# Fitting a helical minibinder to a leucine-rich repeat

A surface crowded with charged side chains is awkward to bind. Water already serves those groups well, so a binder that covers them has to offer something in return. The target here, a leucine-rich repeat domain-containing protein from Myxococcota, posed that problem: its strands mixed arginine, lysine and acidic residues with scattered hydrophobic ones, next to helices bearing aromatic rings.

Target sequence: MVGRARGRALYEFGWFYALFSSIGLAALTSGCDSPGASKEPAAQASSQAITAPAPTASPAATPTASPAASPAAPPKKKLADCPKDKVVTFTDQTLETVVRRQLRKESGPIERAELAKVKTLDLSQAPSNDELDPCIFPAFTGLKGLYLAPGKLDDLSPIKGLTQIESLRASATLIKDLSPLSGLTKLDRLDIGRTPVSDLKPLATLVNLTELQIDDTEVTDLTPLASLKKLSVLLLKRTRVSDVTPLKGLRELKHLYIEGSLVKDTTPLLGIPKLKIHE

Starting minibinder, 69 residues: MKIPDQARAFMREHGLDEEEAQQFFFMVFNGLEHSGLGAALEEEEPSEDAQDLFEHYQKVMKRRLKRSR

The two are predicted to dock like this:
């Protein structure tokens, strides 16, 4: 009986995931004859990318003067400095590798127009994440999934126009301003945990959100979430949230994680059917 | 390179093309690892919480497919 075998569906997925990991992402594509999939499992890169590990460095709230003699921080790239050439110049090797894999183009020049064909950027294994290149990122107009590494990133403006995005992970970064996300109406999964975010107002229009992770943020006010009727999973662990009343109308909410928050009264949520509150 | 038969069967069962299947796999893997439930991918009898989250991700994927039509 298909309906009785809850564990079977996840078990079959686990079997498929194991195959996916052992043969690398390239092996899922016909016609790609790049056997250079590393013995280093693509799964290891993929899994760490997906599961944003604890940041290798604290958010810049602890800017350890870096060991190496604190040379001045390298200047951030500005839009006015962008090359006008049709061929993309990559300065980030991880970004280039991921783009080439998505385009199935191991070598040769990549034109900016080709970036529109990239659907997923899994950048979690990048050795640093200090800036989204404003010369490149706006061209990913077909991007559906963006998974960023921990780092000093504090500006999401380069993705402001990427309206096809459905999943964004920008956790363990220095992002405070979510206003670039307010037009990304296809967004249904957002992870901004371990960031200094406090203002959720830009999310109020993202009516397709089903999963929001705000653990370890400065959020206190959930009012912007009150209209997100599709929200099913909300993680707000170790926040200063105390009032969950804004969530009372979210009838699809199934999992609420409040461990280490200031929430003491969950009675406003008693009307939500089948809600599991994880304390 | 040939897509494994089990991967093709999964794609047919859920009406997914190759790109959609990749996105679903990244979504599930990332979600379970984020929740500390990544070990469930290696267990024949995963926890109830892992199964609940997996079912949630199946629903998310179904909604995405309806939007992309």
């Amino acid at each position: 009986m298909v309906g009785r075998a809850r564990g079977r569906a996840l078990y079959e997925f686990g079997w498929f995931y194991a195959l996916f990991s052992s043969i690398g992402l390239a092996a899922l594509t016909s016609g790609c004859d790049s056997p250079g999939a590393s013995k280093e499992p693509a799964a290891q890169a993929s899994s760490q990318a997906i599961t944003a590990p604890a940041p290798t460095a604290s958010p810049a709230a602890t800017p350890t003067a870096s060991p190496a003699a604190s040379p001045a921080a390298p200047p951030k790239k500005k839009l006015a400095d962008c090359p006008k050439d049709k061929v993309v110049t990559f300065t980030d090797q991880t970004l280039e590798t991921v783009v080439r894999r998505q385009l199935r183009k191991e070598s040769g020049p990549i034109e900016r127009a080709e970036l529109a064909k990239v659907k997923t950027l899994d950048l979690s294994q990048a050795p640093s994440n200090d800036e989204l290149d404003p010369c490149i990122f706006p061209a990913f107009t077909g991007l559906k999934g963006l998974y960023l590494a921990p780092g000093k990133l504090d500006d999401l403006s380069p993705i402001k126009g990427l309206t096809q995005i459905e999943s964004l992970r920008a956790s363990a970064t220095l992002i405070k301003d979510l206003s670039p996300l307010s037009g990304l109406t296809k967004l249904d999964r957002l992870d901004i945990g371990r960031t200094p975010v406090s203002d959720l107002k830009p999310l109020a229009t993202l009516v397709n959100l089903t999963e929001l992770q705000i653990d370890d943020t400065e959020v206190t006010d959930l009012t912007p979430l009150a209209s997100l009727k599709k929200l099913s999973v909300l993680l707000l662990k170790r926040t200063r949230v105390s009032d969950v009343t804004p969530l009372k109308g979210l009838r699809e909410l199934k999992h609420l994680y409040i461990e280490g928050s200031l929430v003491k009264d969950t009675t406003p949520l008693l009307g939500i059917p089948k809600l599991k509150i994880h304390e | 390179m040939k897509i494994p038969d089990q991967a093709r069967a999964f794609m047919r069962e859920h009406g997914l093309d190759e790109e959609e299947a990749q996105q679903f796999f990244f979504m599930v893997f990332n979600g379970l690892e984020h929740s500390g439930l990544g070990a469930a991918l290696e267990e024949e009898e995963p926890s109830e919480d892992a199964q609940d989250l997996f079912e949630h991700y199946q629903k998310v994927m179904k909604r995405r497919l309806k939007r992309s039509r």

Every structure and effect described here was predicted, with no input from binding measurements. Each variant was made from, and compared with, the best design up to that point, called the parent sequence.

## Helix 2 and its aromatic residues

The first variant, E18V+F26W, removed a charge and enlarged a ring on binder helix 2. The starting design had no reliable placement on the target, so neither original residue had known contacts. Predicted affinity fell. The variant could not be placed with confidence either, leaving the cause unknown.

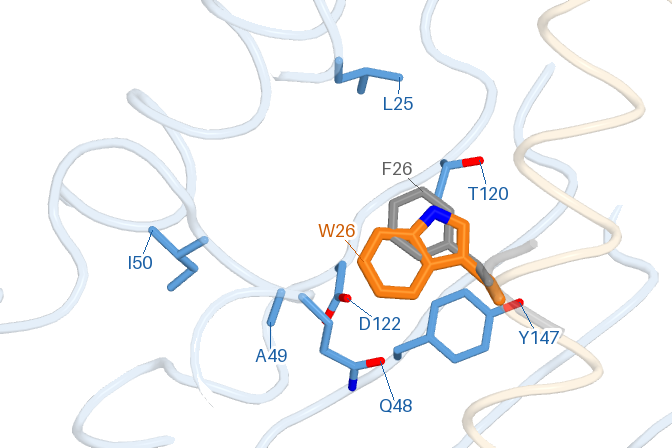
F26W near target T120, D122 and Y147, with the old side chain in gray, the new one in orange and target residues in blue. Only one of the repeated predictions is pictured each time, with dashes for its possible hydrogen bonds; the text follows the consensus of the predictions, so the two can differ.

E18F+E33H+R64A replaced two glutamates on helix 2 and an arginine on helix 4, again without known partners. This variant ranked lower, and its position remained uncertain. Giving up three charges may have been costly against so polar a target.

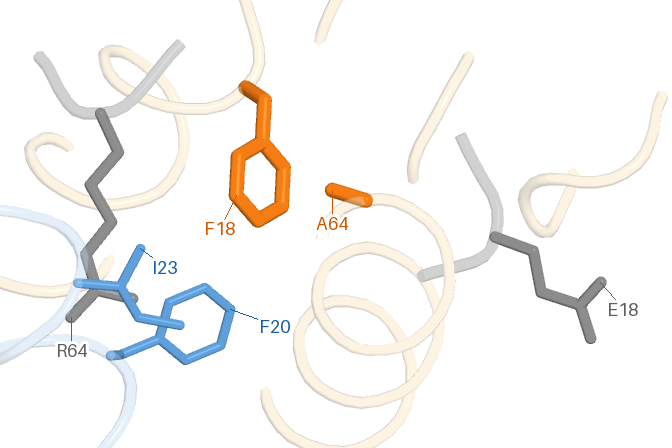
R64A and E18F with target F20 and I23, the old binder overlaid on the new pose.

Three phenylalanines of unknown role changed in F10V+F24D+F29Y, the first on helix 1 and the others on helix 2. Computed binding went down. No dependable pose emerged to explain it, although trading large hydrophobic rings for valine and aspartate could have loosened the binder's own fold.

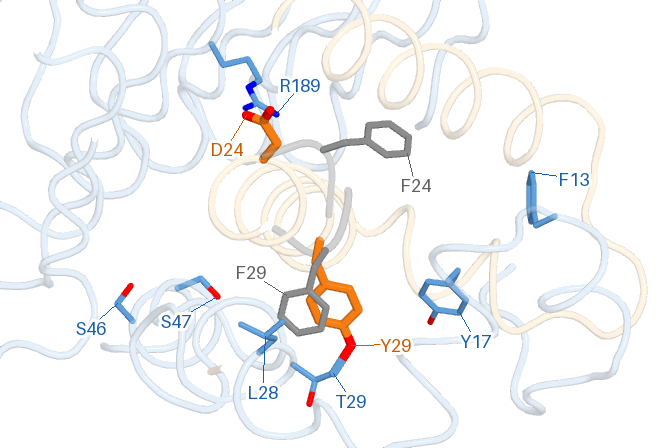
F29Y and F24D, shown with target residues including F13, Y17, L28 and R189.

F25W enlarged another helix 2 phenylalanine whose contacts were undefined. Predicted affinity rose, and the variant became the parent sequence. The binder now adopted a credible pose, with its W25 resting against target W15. The broader indole ring probably gave it a better hold on the target's aromatic region.

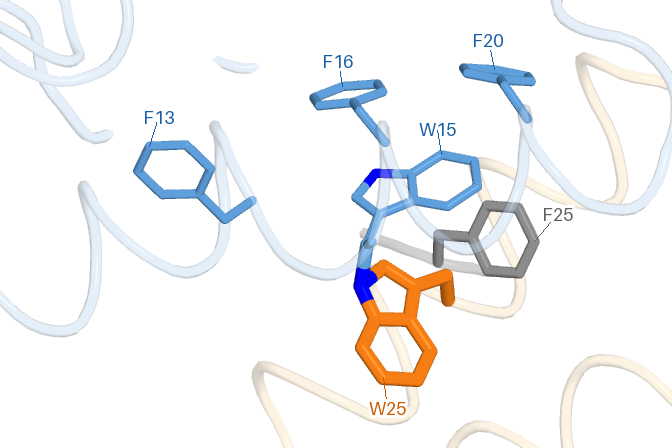
F25W beside target F13, W15, F16 and F20.

## Polar contacts along helices 2 and 4

R67S shortened a helix 4 arginine that only grazed target K186 and N208. The variant was predicted to bind far more weakly, and it lost its defined pose. Such faint contacts did not explain the size of the drop, but this single mutation suggested that arginine's reach or charge mattered.

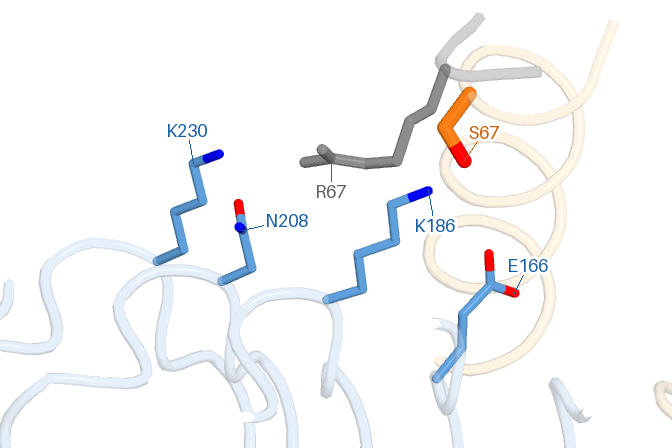
R67S with target E166, K186, N208 and K230.

In Q23M+F29L, methionine replaced a glutamine lying against target K144, and leucine replaced a ring with no consistent target contact. The pair ranked below the parent sequence. With no trustworthy pose to inspect, the loss could not be assigned to either the missing amide or the missing ring.

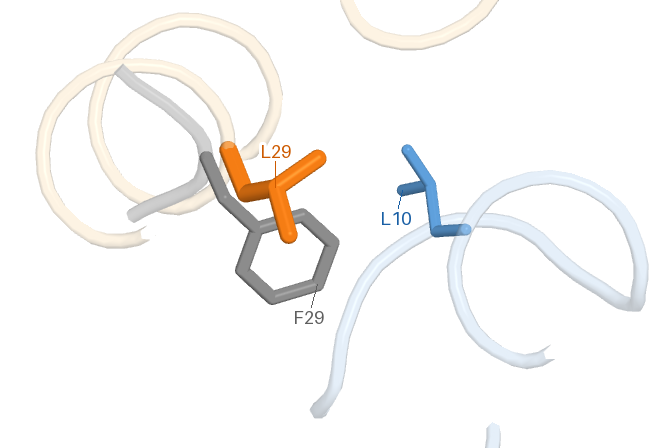
F29L near target L10.

E18K+Q23A+N30G altered three polar residues on helix 2. Binder E18 had formed a salt bridge with target R104 and leaned on target F20, while binder Q23 met target K144 and binder N30 brushed target R169. Computed binding was essentially unchanged, so the parent sequence stayed. In a shifted pose, binder K18 and A23 had no lasting partners and G30 skimmed target F20. New contacts from binder F29 to target F20 and binder D49 to target K276 may have offset the losses.

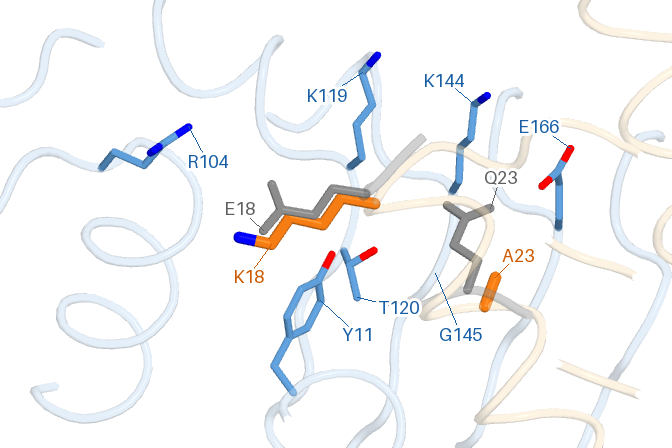
E18K and Q23A, with target residues including R104, K119, T120 and K144.

Q22W+H56S involved both helices. Binder Q22 had lightly touched target F16, L28, Q102 and T120, whereas binder H56 sat against target T210, S232 and V233 and hydrogen-bonded to that serine. Predicted affinity fell sharply, and the placement became unreliable. Serine may have been too small to replace the histidine, or tryptophan too bulky at position 22.

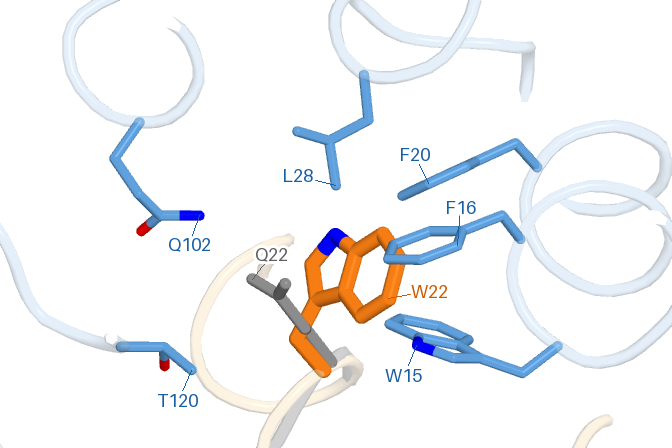
Q22W overlaid on the earlier pose, among target residues including F16, L28, Q102 and T120.

Q23N+H56F shortened the glutamine beside target K144 and put phenylalanine in place of the histidine bonded to target S232. This combination ranked far lower and had no settled pose. Phenylalanine kept a ring but lacked histidine's hydrogen-bonding nitrogens, a plausible cost that could not be separated from that of Q23N.

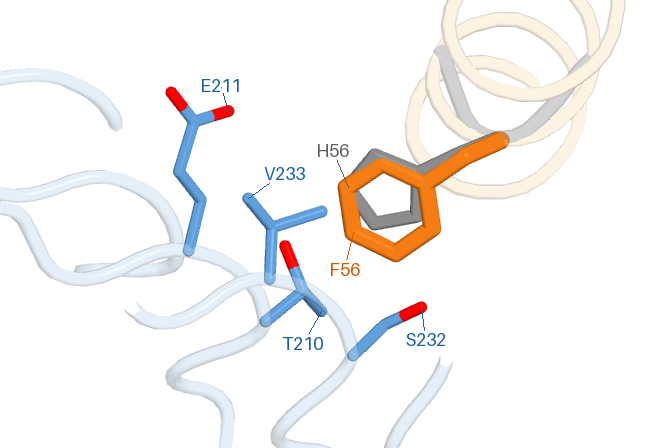
H56F overlaid on the earlier pose, with target T210, E211, S232 and V233.

## The middle and start of helix 2

N30D+A39V changed two residues with marginal contacts: binder N30 to target R169, and binder A39, on helix 3, to target R6. Computed binding went up by a large margin, and both mutations entered the parent sequence.

Binder D30 formed salt bridges with target R169 and R189 and nestled against target Y147, while binder V39 had no steady partner. The pose also moved. Binder Q22 gained a hydrogen bond to target Q102, binder Q23 bonded to target T120 and the K119 backbone, and binder E48 and D52 lost their salt bridges to target K276. Aspartate is about the size of asparagine, so adding a negative charge beside two arginines without extra bulk was the likeliest benefit, though N30D was never tested alone.

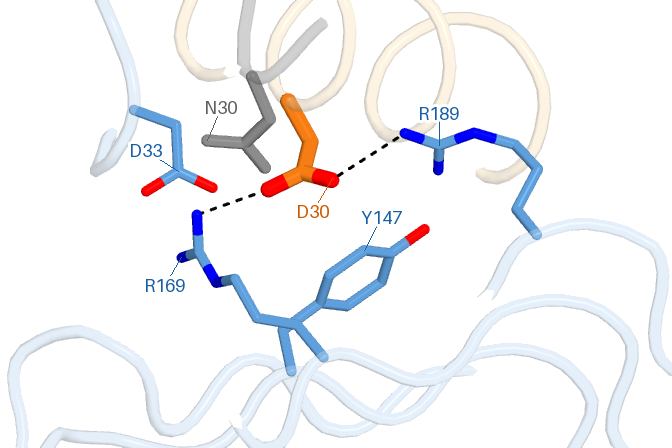
N30D with target D33, Y147, R169 and R189.

R8V+E19D replaced a helix 1 arginine that had no regular target contact and shortened a glutamate that lay along target K119 and paired with target K144. The variant was predicted to bind more weakly. Binder D19 scarcely reached target K119 and made no salt bridge, perhaps because it was one carbon shorter. As the pose shifted, binder E18 met target F20 and binder F29 and E42 met target Y11, but binder Q23 lost its hydrogen bonds and D49 left target K276.

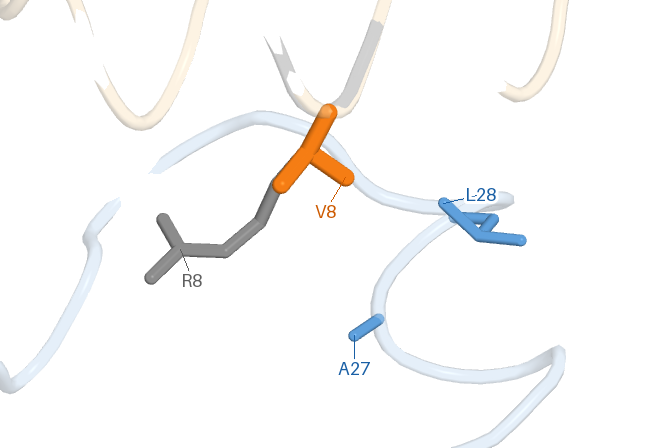
R8V near target A27 and L28, the old binder overlaid on the new pose.

E19W exchanged that same glutamate, next to target K119 and K144, for a large neutral ring. Predicted affinity fell. Tryptophan still lay against target K119, but the salt bridge was gone, and a shift in pose drew binder L53 away from target H255. Bulk apparently could not substitute for a well-placed charge here.

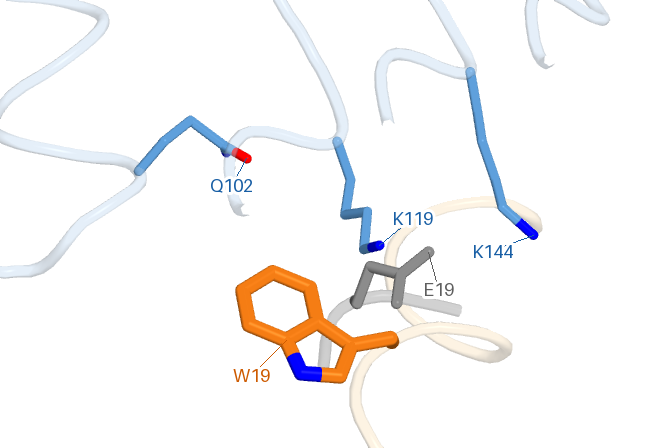
E19W beside target Q102, K119 and K144.

L16V+E18M+H56Y changed a loop leucine with no stable target contact, the glutamate paired with target R104, and the histidine resting on target T210 and V233. Computed binding dropped steeply, and no convincing pose remained. Since an earlier variant had lost the E18 salt bridge without a net penalty, the larger ring at position 56 was a reasonable suspect, though an unproven one.

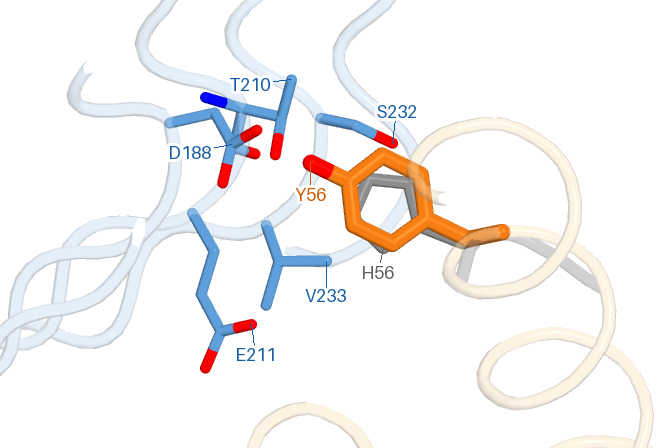
H56Y overlaid on the earlier pose, with target D188, T210, E211, S232 and V233.

## Across the target's strands and out to the rim

F26L+H34S+S35V reworked a stretch of helix 2. Binder F26 had covered target T120, D122 and Y147. Binder H34 had hydrogen-bonded to target R169 and D191 and pressed against target R169 and Q213, while binder S35 had no persistent partner. The variant was predicted to bind more tightly, and all three mutations were carried forward.

Binder L26 retained contact with target D122 and Y147, S34 hydrogen-bonded to target Q213, and V35 reached target L235. The pose adjusted, costing binder Q23 its hydrogen bonds. Smaller side chains at 26 and 34 may have let the helix sit more comfortably while valine added a hydrophobic contact, but their separate shares were unknown.

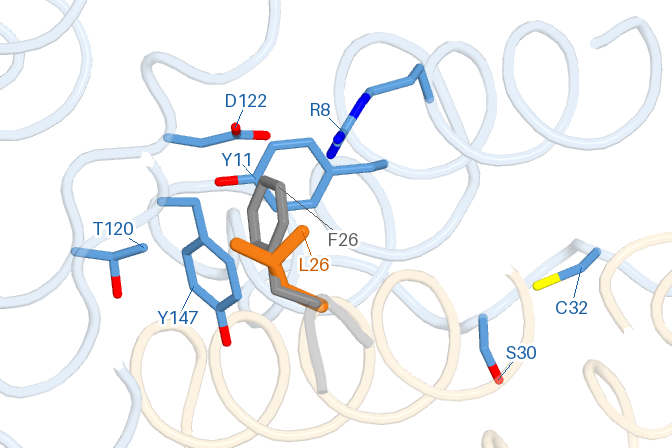
F26L among target residues including T120, D122 and Y147.

Q23R+L53A put a positive charge where glutamine had met target K144 and trimmed a helix 4 leucine lying on target V233. The variant ranked much lower and could not be positioned reliably. Repulsion from the lysine, loss of the hydrophobic contact, or both could have been responsible.

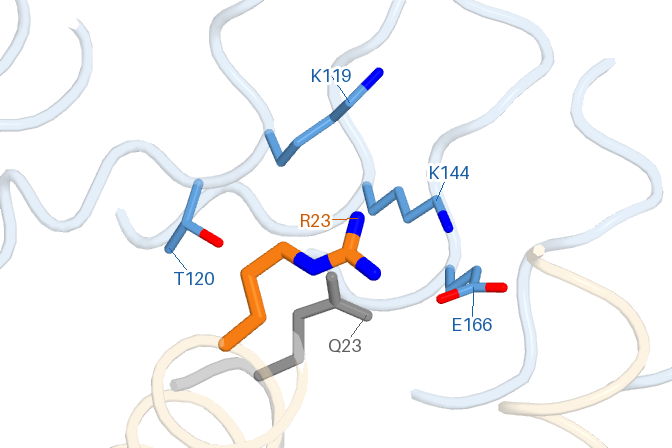
Q23R overlaid on the earlier pose, near target K119, T120, K144 and E166.

D17I+E42D changed a loop residue and a helix 3 residue, neither in sustained contact with the target. Predicted affinity held about level, and the parent sequence was kept. Binder I17 just reached target F20, and binder D42 remained unengaged. Added contacts from binder Q22 to target F16 and binder W25 to target W15 brought no evident net benefit.

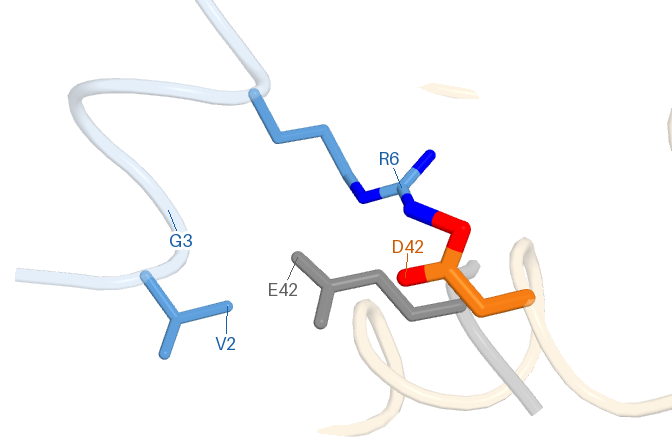
E42D with target V2, G3 and R6.

L26W+F29Y+H56F enlarged three side chains. Binder L26 had rested on target D122 and Y147, F29 had brushed target G7 and R8, and H56 had sat on target T210 and V233. Computed binding went down heavily.

Contacts were nevertheless plentiful: binder W26 met target R6, G7, Y147 and R169, Y29 met target A9, and F56 met target T210, S232 and V233. Binder M11, A21 and W25 also gained hydrophobic partners. Binder D30, however, lost its contact with target Y147. Tryptophan may have crowded that region, or phenylalanine may have suited its partly polar surroundings poorly; the contacts did not settle the matter.

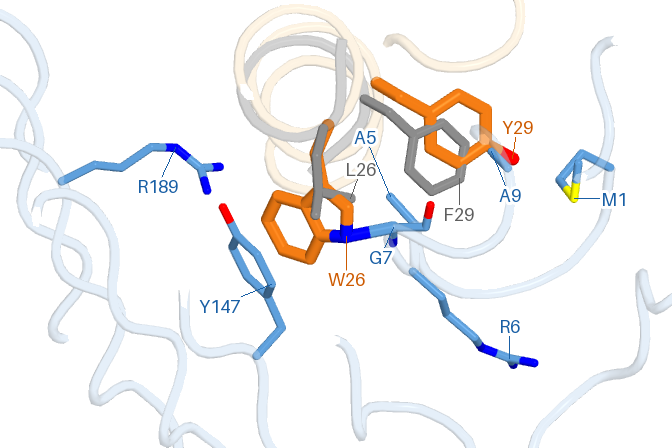
L26W and F29Y, with target residues including R6, G7, A9 and Y147.

## What this target wants from a binder

The best design carried F25W+F26L+N30D+H34S+S35V+A39V. It ranked far higher than the start and had a confidently predicted interface.

Final sequence: MKIPDQARAFMREHGLDEEEAQQFWLMVFDGLESVGLGVALEEEEPSEDAQDLFEHYQKVMKRRLKRSR

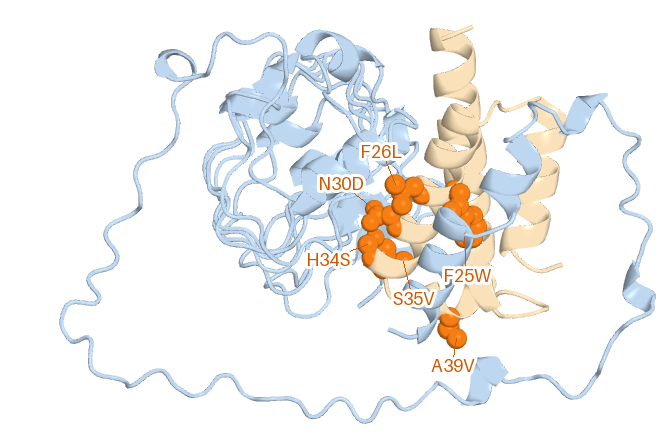
The final complex, with the target in pale blue, the binder in pale orange and side chains that differ from the start as orange spheres.

On binder helix 2, the predictions favored aspartate at 30, facing target R169 and R189, and tryptophan at 25, which ended up against target F16. Only F25W showed its benefit as a single mutation. Leucine at 26, serine at 34 and valine at 35 were favored as a group, supplying modest hydrophobic contacts and a hydrogen bond. Glutamate was preferred at 19, beside target K119. Binder E18 paired with target R104, Q22 bonded to target Q102, and Q23 and M27 lay along target K144 and R189, respectively.

On helix 4, the predictions favored keeping leucine at 53 and histidine at 56 over the patch formed by target V233 and T210, along with arginine at 67, which in the final model paired with target E166. Other charges were matched too: binder D49 with target K276, R63 with target E252, and R64 with target E166 and D188. Binder Y57 hydrogen-bonded to target E211, and V60 rested on target T210.

The predictions argued against removing binder R67, placing tryptophan at 19 or 26, and replacing binder H56. Every variant that changed this histidine ranked far lower, although each also carried other mutations. Overall, the models favored complementary charges across the target's strands, compact side chains between them, and a large ring where the target offered rings of its own.